User: The target is an S1 motif domain-containing protein from Streptomyces, possibly one domain of it. The binder is a nanobody.
Target sequence: MGPLPGEYRVVGTITELATRPVPAKFPDTAPDREARLVLDVRAVRGFLGRRDPARLGCTRFFAAPGAAERFRVGDTVAVTVRRSRPWVARAVEPATGPQWRAGR
Starting nanobody sequence: QVQLVESGGGLVQPGGSLRLSCAASGFTISSKTMSWVRQAPGEGFEWVSSINTGGSTYDGDSAKGRFTTSRDDAKNTLYLQMSNLQPEDTGVYYCATVLFVGDVPLFGSWGQGTQVTVSS

The predicted pose of the binder on its target:
């Protein structure tokens, strides 16, 4: 299933993965949590096709905290983002099946 | 080792000014678009401004008219001059590199952030 218009898939290997607290708005309340992940990006795939990045460093994303429980450093994943907030991982999926292999 | 370190944050009264710095090491910023992004307590990240390799700046709505982003490529340092600060500007301010794949922006390296608190 391809991305929606305005969405992109970023495929890469996780190099860092952690859960972090979001600073609490009110004192004495438990902070919300989020996952921070860093990918060594291999490809970007959008509505208009795929692009292979050249000489990109690692790219950082923030996701729901469950991503840190489902994945580990070294996993290859596809992260769904929108152009308006490209640091927000709207979904994180394994990228080891045939649909994620390099090529056409 | 690629690293970005923000500094210059602190406590300031409403209407005040701060200048943030972001020192880069392990790479040169001269060939990269650089950005400031912030996170207020309990909120997601908000884009503040960007500056391209030619020195042109692009500002988010919250920054227009009050904040000025600049770069000193010789010192490998990015700056954010903030003026007329208000309590809603409170948050952690991060600098980041922007990586483009075609027209797709990706945010690459990020610093650990510097706290700005605007309160009387």
What does the binding site look like?

Expert: S1 motifs are best known as RNA-binding folds. The site here spans strands and loops, mixing greasy and aromatic residues (Tyr8, Val10, Val44, Leu56, Phe62, Trp87) with positively charged ones (Arg20, Arg51, Arg60, Arg83). In the starting model, the binder's CDR3 covers much of it: Val101, Val104 and Leu106 meet the greasy patch, Asp103 lies by the target's Arg83, and Phe107 rests on the target's Pro86 and Trp87. Framework residues Phe45, Trp47 and Trp110 also pack on Trp87. Binder numbers simply count along the chain. The structures are computed, and so are the verdicts on binding, which come from how good each modelled interface looks; nothing here is a measurement.

User: Take Leu99Gln, in CDR3. Is this variant better, worse or the same as the parent for binding the target?

Expert: Better, by prediction, so Gln99 joins the parent. Leu99 only grazes the target's Leu56 and Thr59, whereas Gln99 packs against Leu56. A plausible reason is that glutamine can lay its carbon chain on Leu56 while its polar end tolerates water.

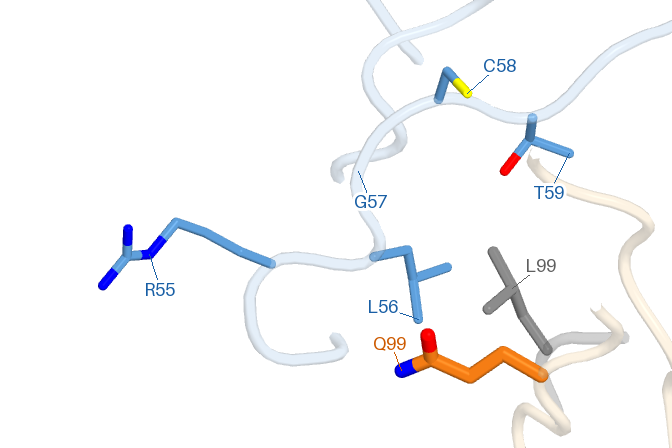
Close-up of Leu99Gln, with the old side chain in gray, the new one in orange and target residues including Leu56 and Thr59 in blue. The close-ups each come from a single predicted structure, whose polar contacts are dashed; the text goes by what most predictions agree on, which may be fewer bonds.

User: Next, Phe107Thr with Gly108Asp, neighbors in CDR3. Is the pair expected to increase affinity for the target?

Expert: No; a large decrease is expected, and the parent stays as it is. In the parent, Phe107 packs on the target's Pro86 and Trp87 and shares a backbone hydrogen bond with Arg60, while Gly108 lightly touches Cys58, Thr59 and Arg60. The variant has no reliably placed interface. Threonine lacks the aromatic ring that meets Trp87, which probably hurts, though the two mutations can't be separated.

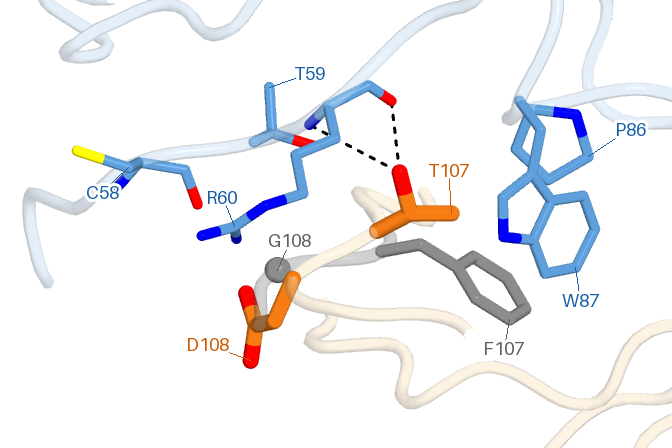
Close-up of Phe107Thr and Gly108Asp beside target residues Thr59, Arg60, Pro86 and Trp87.

User: Is binding enhanced by Asp103Leu alone?

Expert: No, it is predicted to be strongly diminished, and the parent is kept. Asp103 packs on the target's Arg83; with Leu103, the model can't settle on a way to dock. Losing a negative charge beside a positive one may be the cause, at least in this parent.

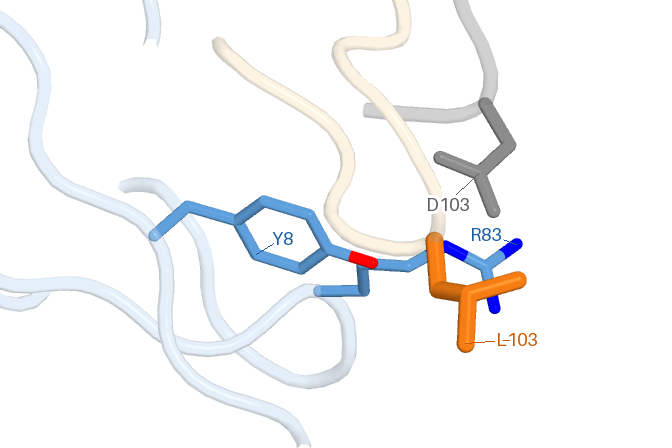
Close-up of Asp103Leu, laid onto the parent's pose, with target residues Tyr8 and Arg83.

User: What about Gln99Ile, Leu106Ser and Phe107Tyr together: better, worse or the same?

Expert: Far worse, by prediction, so none is carried forward. The parent's Gln99 packs on the target's Leu56, Leu106 on Val10, Leu56 and Thr59, and Phe107 on Pro86 and Trp87. No dependable version of these contacts survives. Serine is small and polar where leucine filled a greasy spot, a likely part of the problem, but the blame can't be divided.

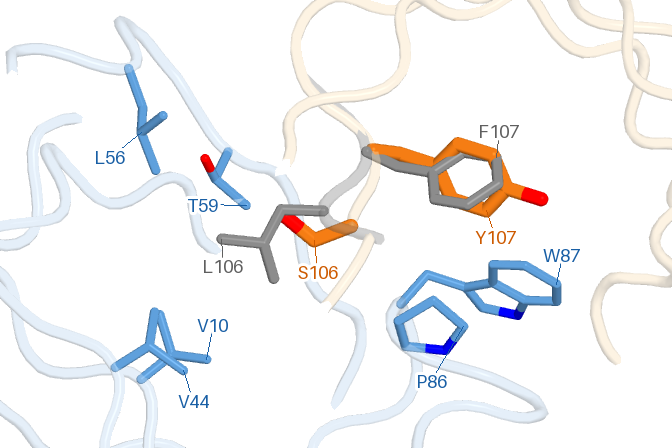
Close-up of Leu106Ser and Phe107Tyr, laid onto the parent's pose, near target residues Val10, Leu56, Pro86 and Trp87.

User: Is the triple Gln99Asp, Gly102Leu and Gly108Ser expected to raise affinity?

Expert: No; a large decrease is expected, and the parent is unchanged. Gln99 loses its modelled packing on the target's Leu56, and the light contacts of Gly102 with Arg51 and of Gly108 with Cys58, Thr59 and Arg60 go too. Asp99 would set a charge against greasy Leu56, and Leu102 adds bulk where glycine had none; either could contribute.

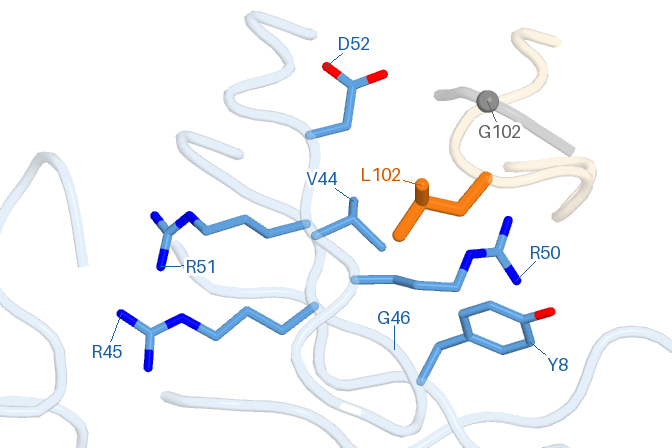
Close-up of Gly102Leu near target residues Tyr8, Val44 and Arg51.

User: Does combining Val104Asn, Leu106Phe and Phe107Gly enhance binding?

Expert: No, it is predicted to be greatly diminished, and the parent stands. Val104 packs on the target's Tyr8, Leu106 on Val10, Leu56 and Thr59, and Phe107 on Pro86 and Trp87; the variant offers no trustworthy replacement. Gly107 has no side chain to cover Trp87, and Asn104 is polar beside an aromatic ring. Both probably cost something, in unknown shares.

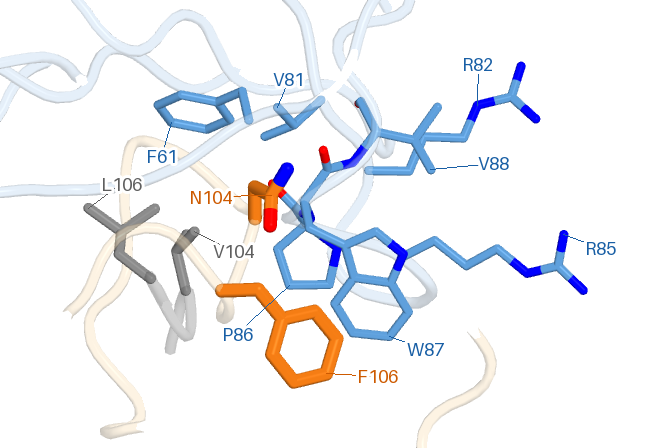
Close-up of Val104Asn and Leu106Phe, laid onto the parent's pose, near target residues Val81, Pro86 and Trp87.

User: Asp103Asn with Gly108Ser: better, worse or the same as the parent?

Expert: Far worse, as modelled, and the parent is retained. Asn103 is close to aspartate in size but uncharged, so it may be a poorer partner for the target's Arg83. Ser108 replaces a glycine that brushes Cys58, Thr59 and Arg60. Neither residue ends up in a well-defined interface, and the pair doesn't show which matters more.

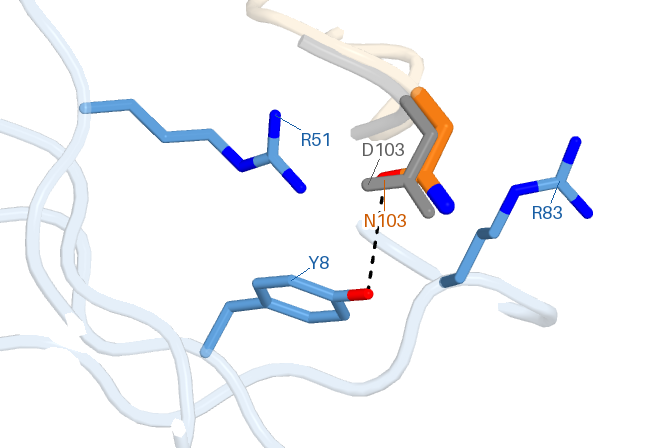
Close-up of Asp103Asn with target residues Tyr8, Arg51 and Arg83.

User: Would Asp103Glu and Pro105Glu be expected to increase affinity?

Expert: No; a large decrease is expected, with no change of parent. Both new residues are negative, and the target's Arg83 is positive, so charge alone doesn't explain this. Pro105 packs on Arg83 and Pro86 in the parent, and swapping its compact, greasy ring for a long charged chain may be what hurts. The interface as a whole becomes uncertain.

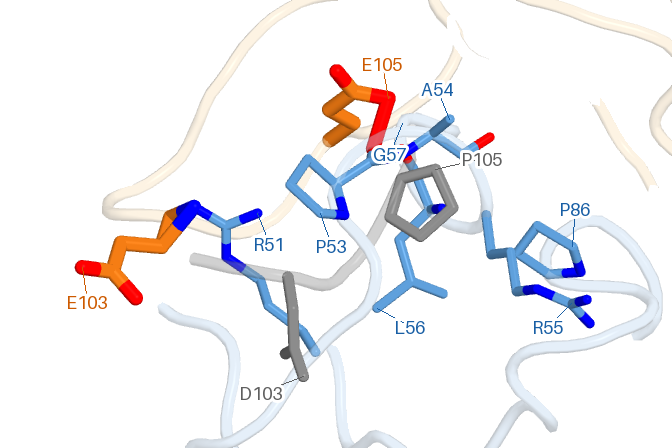
Close-up of Asp103Glu and Pro105Glu near target residues Arg51, Leu56 and Pro86.

User: Is binding enhanced by Gly102Gln plus Ser109Asp?

Expert: No, it is predicted to be diminished, though the binder still docks; the parent remains. Gln102 lightly meets the target's Tyr8 as well as Arg51, but Asp109 loses Ser109's slight contact with Cys58, and Pro105 no longer packs on Arg83. The small gain at Tyr8 probably doesn't repay those losses.

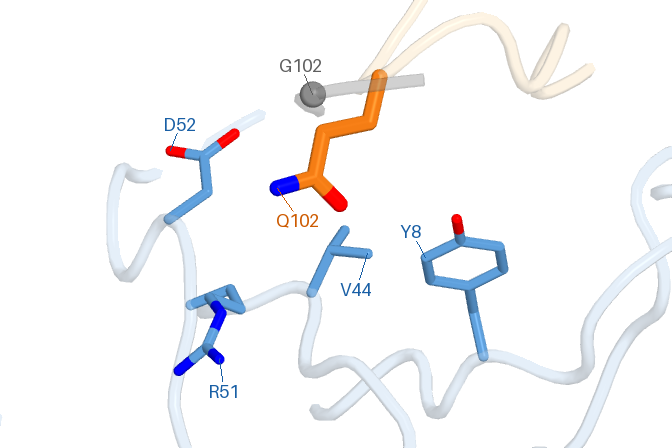
Close-up of Gly102Gln with target residues Tyr8, Val44, Arg51 and Asp52.

User: How does Val101Ile with Phe107Gln compare with the parent?

Expert: Far worse, by prediction, so neither mutation is kept. Val101 packs on the target's Val44 and Leu56, and isoleucine is just as greasy, only larger. Phe107Gln is the more drastic change in character, giving up the aromatic ring against Pro86 and Trp87. That makes it the likelier culprit, but the pair doesn't prove it.

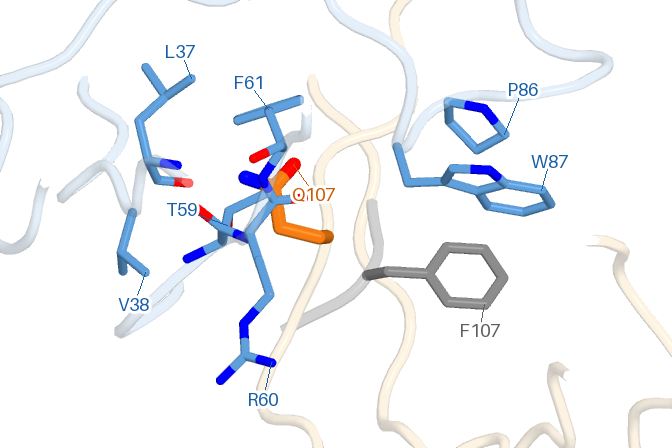
Close-up of Phe107Gln, laid onto the parent's pose, near target residues Arg60, Pro86 and Trp87.

User: Are Gly102Asp, Asp103Arg and Leu106Ile together expected to improve affinity?

Expert: No; a large decrease is expected, and the parent holds. Arg103 would put a positive charge near the target's Arg83, where repulsion is a reasonable suspicion. Ile106 keeps leucine's size and greasiness but not its shape, at a spot that packs on Val10, Leu56 and Thr59. No stable docking emerges, and the three effects stay tangled.

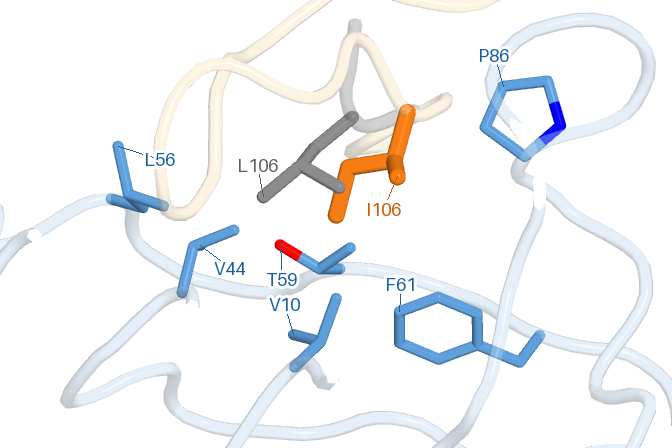
Close-up of Leu106Ile, laid onto the parent's pose, near target residues Val10, Val44, Leu56 and Thr59.

User: Does Gln99Leu with Asp103Gly enhance binding?

Expert: No, it is predicted to be much diminished, leaving the parent as it was. Leu99 is simply the starting residue, which supported a modelled complex before. Gly103 removes the side chain that packs on the target's Arg83, so it is the stronger suspect, though it was not tried alone.

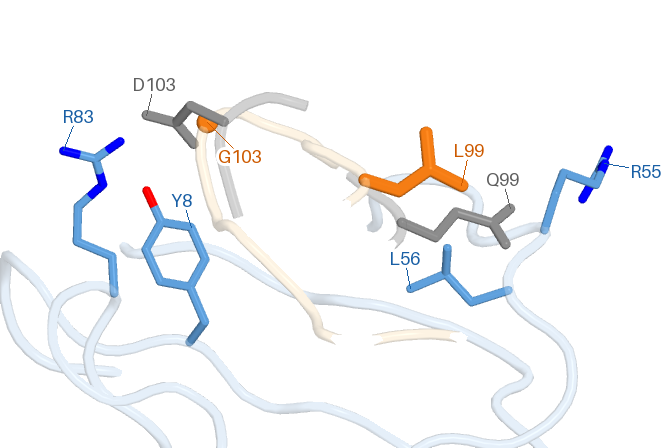
Close-up of Gln99Leu and Asp103Gly near target residues Tyr8, Leu56 and Arg83.

User: And Gln99Val with Gly108Tyr: better, worse or the same?

Expert: Far worse, by prediction, and the parent is not replaced. Val99 is shorter than the glutamine that packs on the target's Leu56. Tyr108 brings a large ring to a place where glycine barely meets Cys58, Thr59 and Arg60, so crowding is possible. The model gives no clear interface to confirm it.

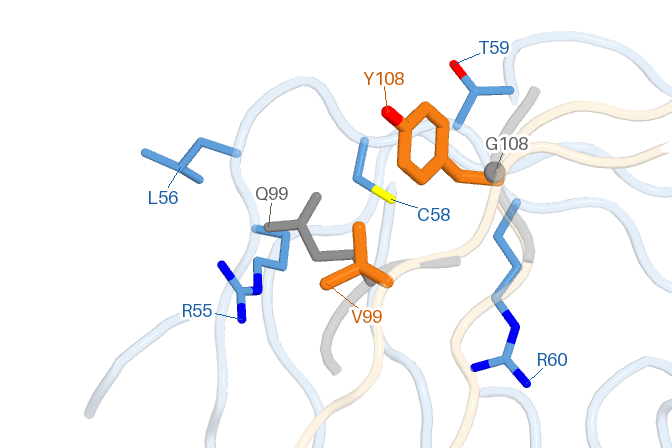
Close-up of Gln99Val and Gly108Tyr near target residues Leu56, Cys58, Thr59 and Arg60.

User: Is the variant with Val104Leu and Gly108Gln expected to increase affinity?

Expert: Yes, an increase is expected, and both mutations enter the parent. Val104 packs on the target's Tyr8; the larger Leu104 also reaches Val81 and Arg83. Gln108 packs on Thr59 and hydrogen-bonds to it, where glycine had no side chain to offer. The binder's Val37 also gains packing on Trp87. More greasy surface and a new polar contact plausibly help, but their shares are unknown.

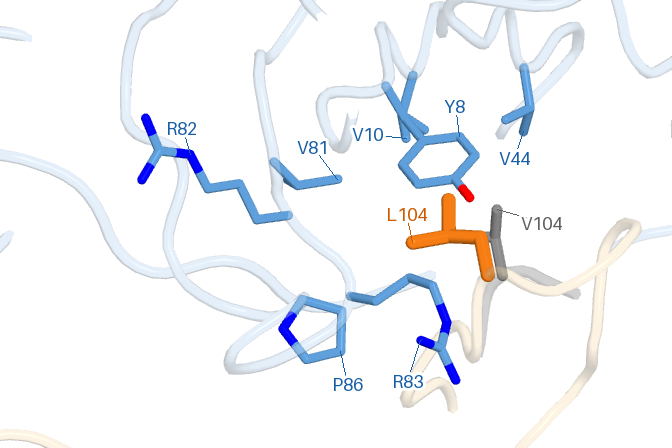
Close-up of Val104Leu near target residues Tyr8, Val81 and Arg83.

User: On that parent, do Ile29Phe in CDR1, Tyr58Ser in CDR2 and Asp103Leu in CDR3 enhance binding?

Expert: Yes, it is predicted to be enhanced, and all three are carried forward. Positions 29 and 58 make no steady contact with the target before or after, so the contacts don't explain any effect they have. Asp103 hydrogen-bonds to the target's Tyr8 and packs on Arg83; Leu103 gives up the Tyr8 bond, keeps the packing, and hydrogen-bonds to Arg83 through its own backbone. Leu103 is evidently tolerated here, unlike in the earlier parent, perhaps because its surroundings have changed.

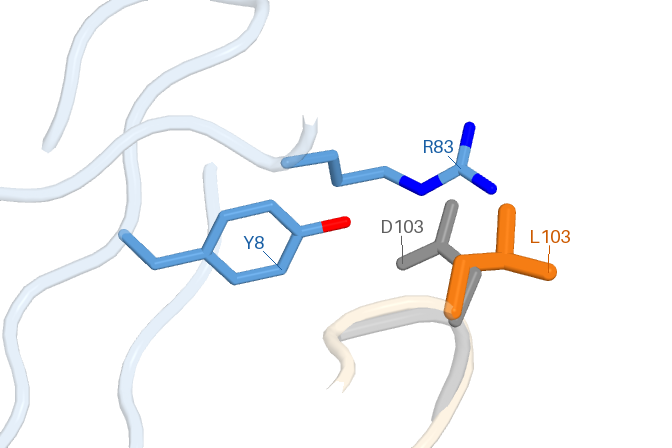
Close-up of Asp103Leu with target residues Tyr8 and Arg83.

User: How does Leu106Val with Gln108Thr compare with this parent?

Expert: Far worse, by prediction, so the parent keeps Leu106 and Gln108. Leu106 packs on the target's Leu56 and Thr59. Gln108's side chain hydrogen-bonds to Thr59 and to the backbone of Leu56. Valine and threonine are both shorter, so they may fall short of these partners; the variant's docking is too uncertain to tell.

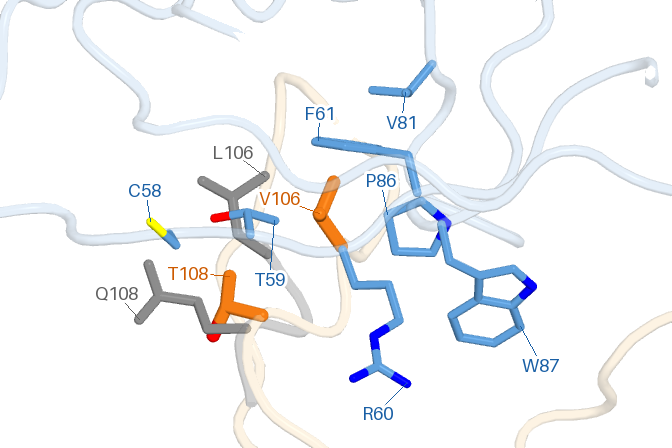
Close-up of Leu106Val and Gln108Thr, laid onto the parent's pose, near target residues Thr59, Arg60 and Trp87.

User: Which design is best overall, then?

Expert: The one carrying Ile29Phe, Tyr58Ser, Leu99Gln, Asp103Leu, Val104Leu and Gly108Gln. It is predicted to bind far better than the start, with a confidently modelled interface.
Best design: QVQLVESGGGLVQPGGSLRLSCAASGFTFSSKTMSWVRQAPGEGFEWVSSINTGGSTSDGDSAKGRFTTSRDDAKNTLYLQMSNLQPEDTGVYYCATVQFVGLLPLFQSWGQGTQVTVSS

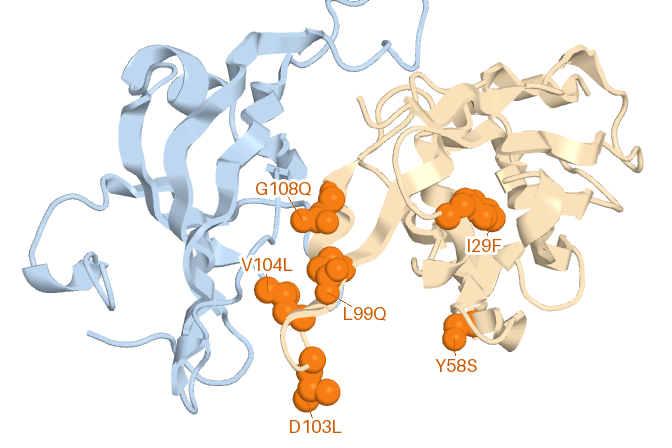
The whole complex, with the target in pale blue, the binder in pale orange and the side chains that differ from the start as orange spheres.

User: What does this target want from a binder?

Expert: The predictions favor a greasy CDR3 with a few well-placed polar contacts. Position 107 should stay phenylalanine, for the target's Pro86 and Trp87: threonine, tyrosine, glycine and glutamine all appear in failed variants, though always with other changes. Position 106 favors leucine, against Leu56 and Thr59; serine, phenylalanine, isoleucine and valine fail there, also in company. Leucine at 104 suits Tyr8, Val81 and Arg83, and glutamine at 108 suits Thr59 and Leu56, but those two arrived together.

Glutamine at 99 has the clearest support, since it was tried alone, although it is not among the steady contacts of the best design. Position 103 depends on its surroundings: leucine fails in one parent and is accepted in another. Keeping Val101, Gly102 and Pro105 is the cautious choice, as every variant that changes them does worse, if never in isolation.

The framework was never varied at the interface, but it carries much of the modelled contact: Phe45 and Trp110 on Phe62 and Trp87, Val37 on Trp87, Gln39 hydrogen-bonded to Arg20, and Gly42 paired with Pro23 through the backbone. What to avoid, on these predictions, is trimming or polarizing the greasy CDR3 contacts, placing a positive charge near Arg83, and changing several contact residues at once.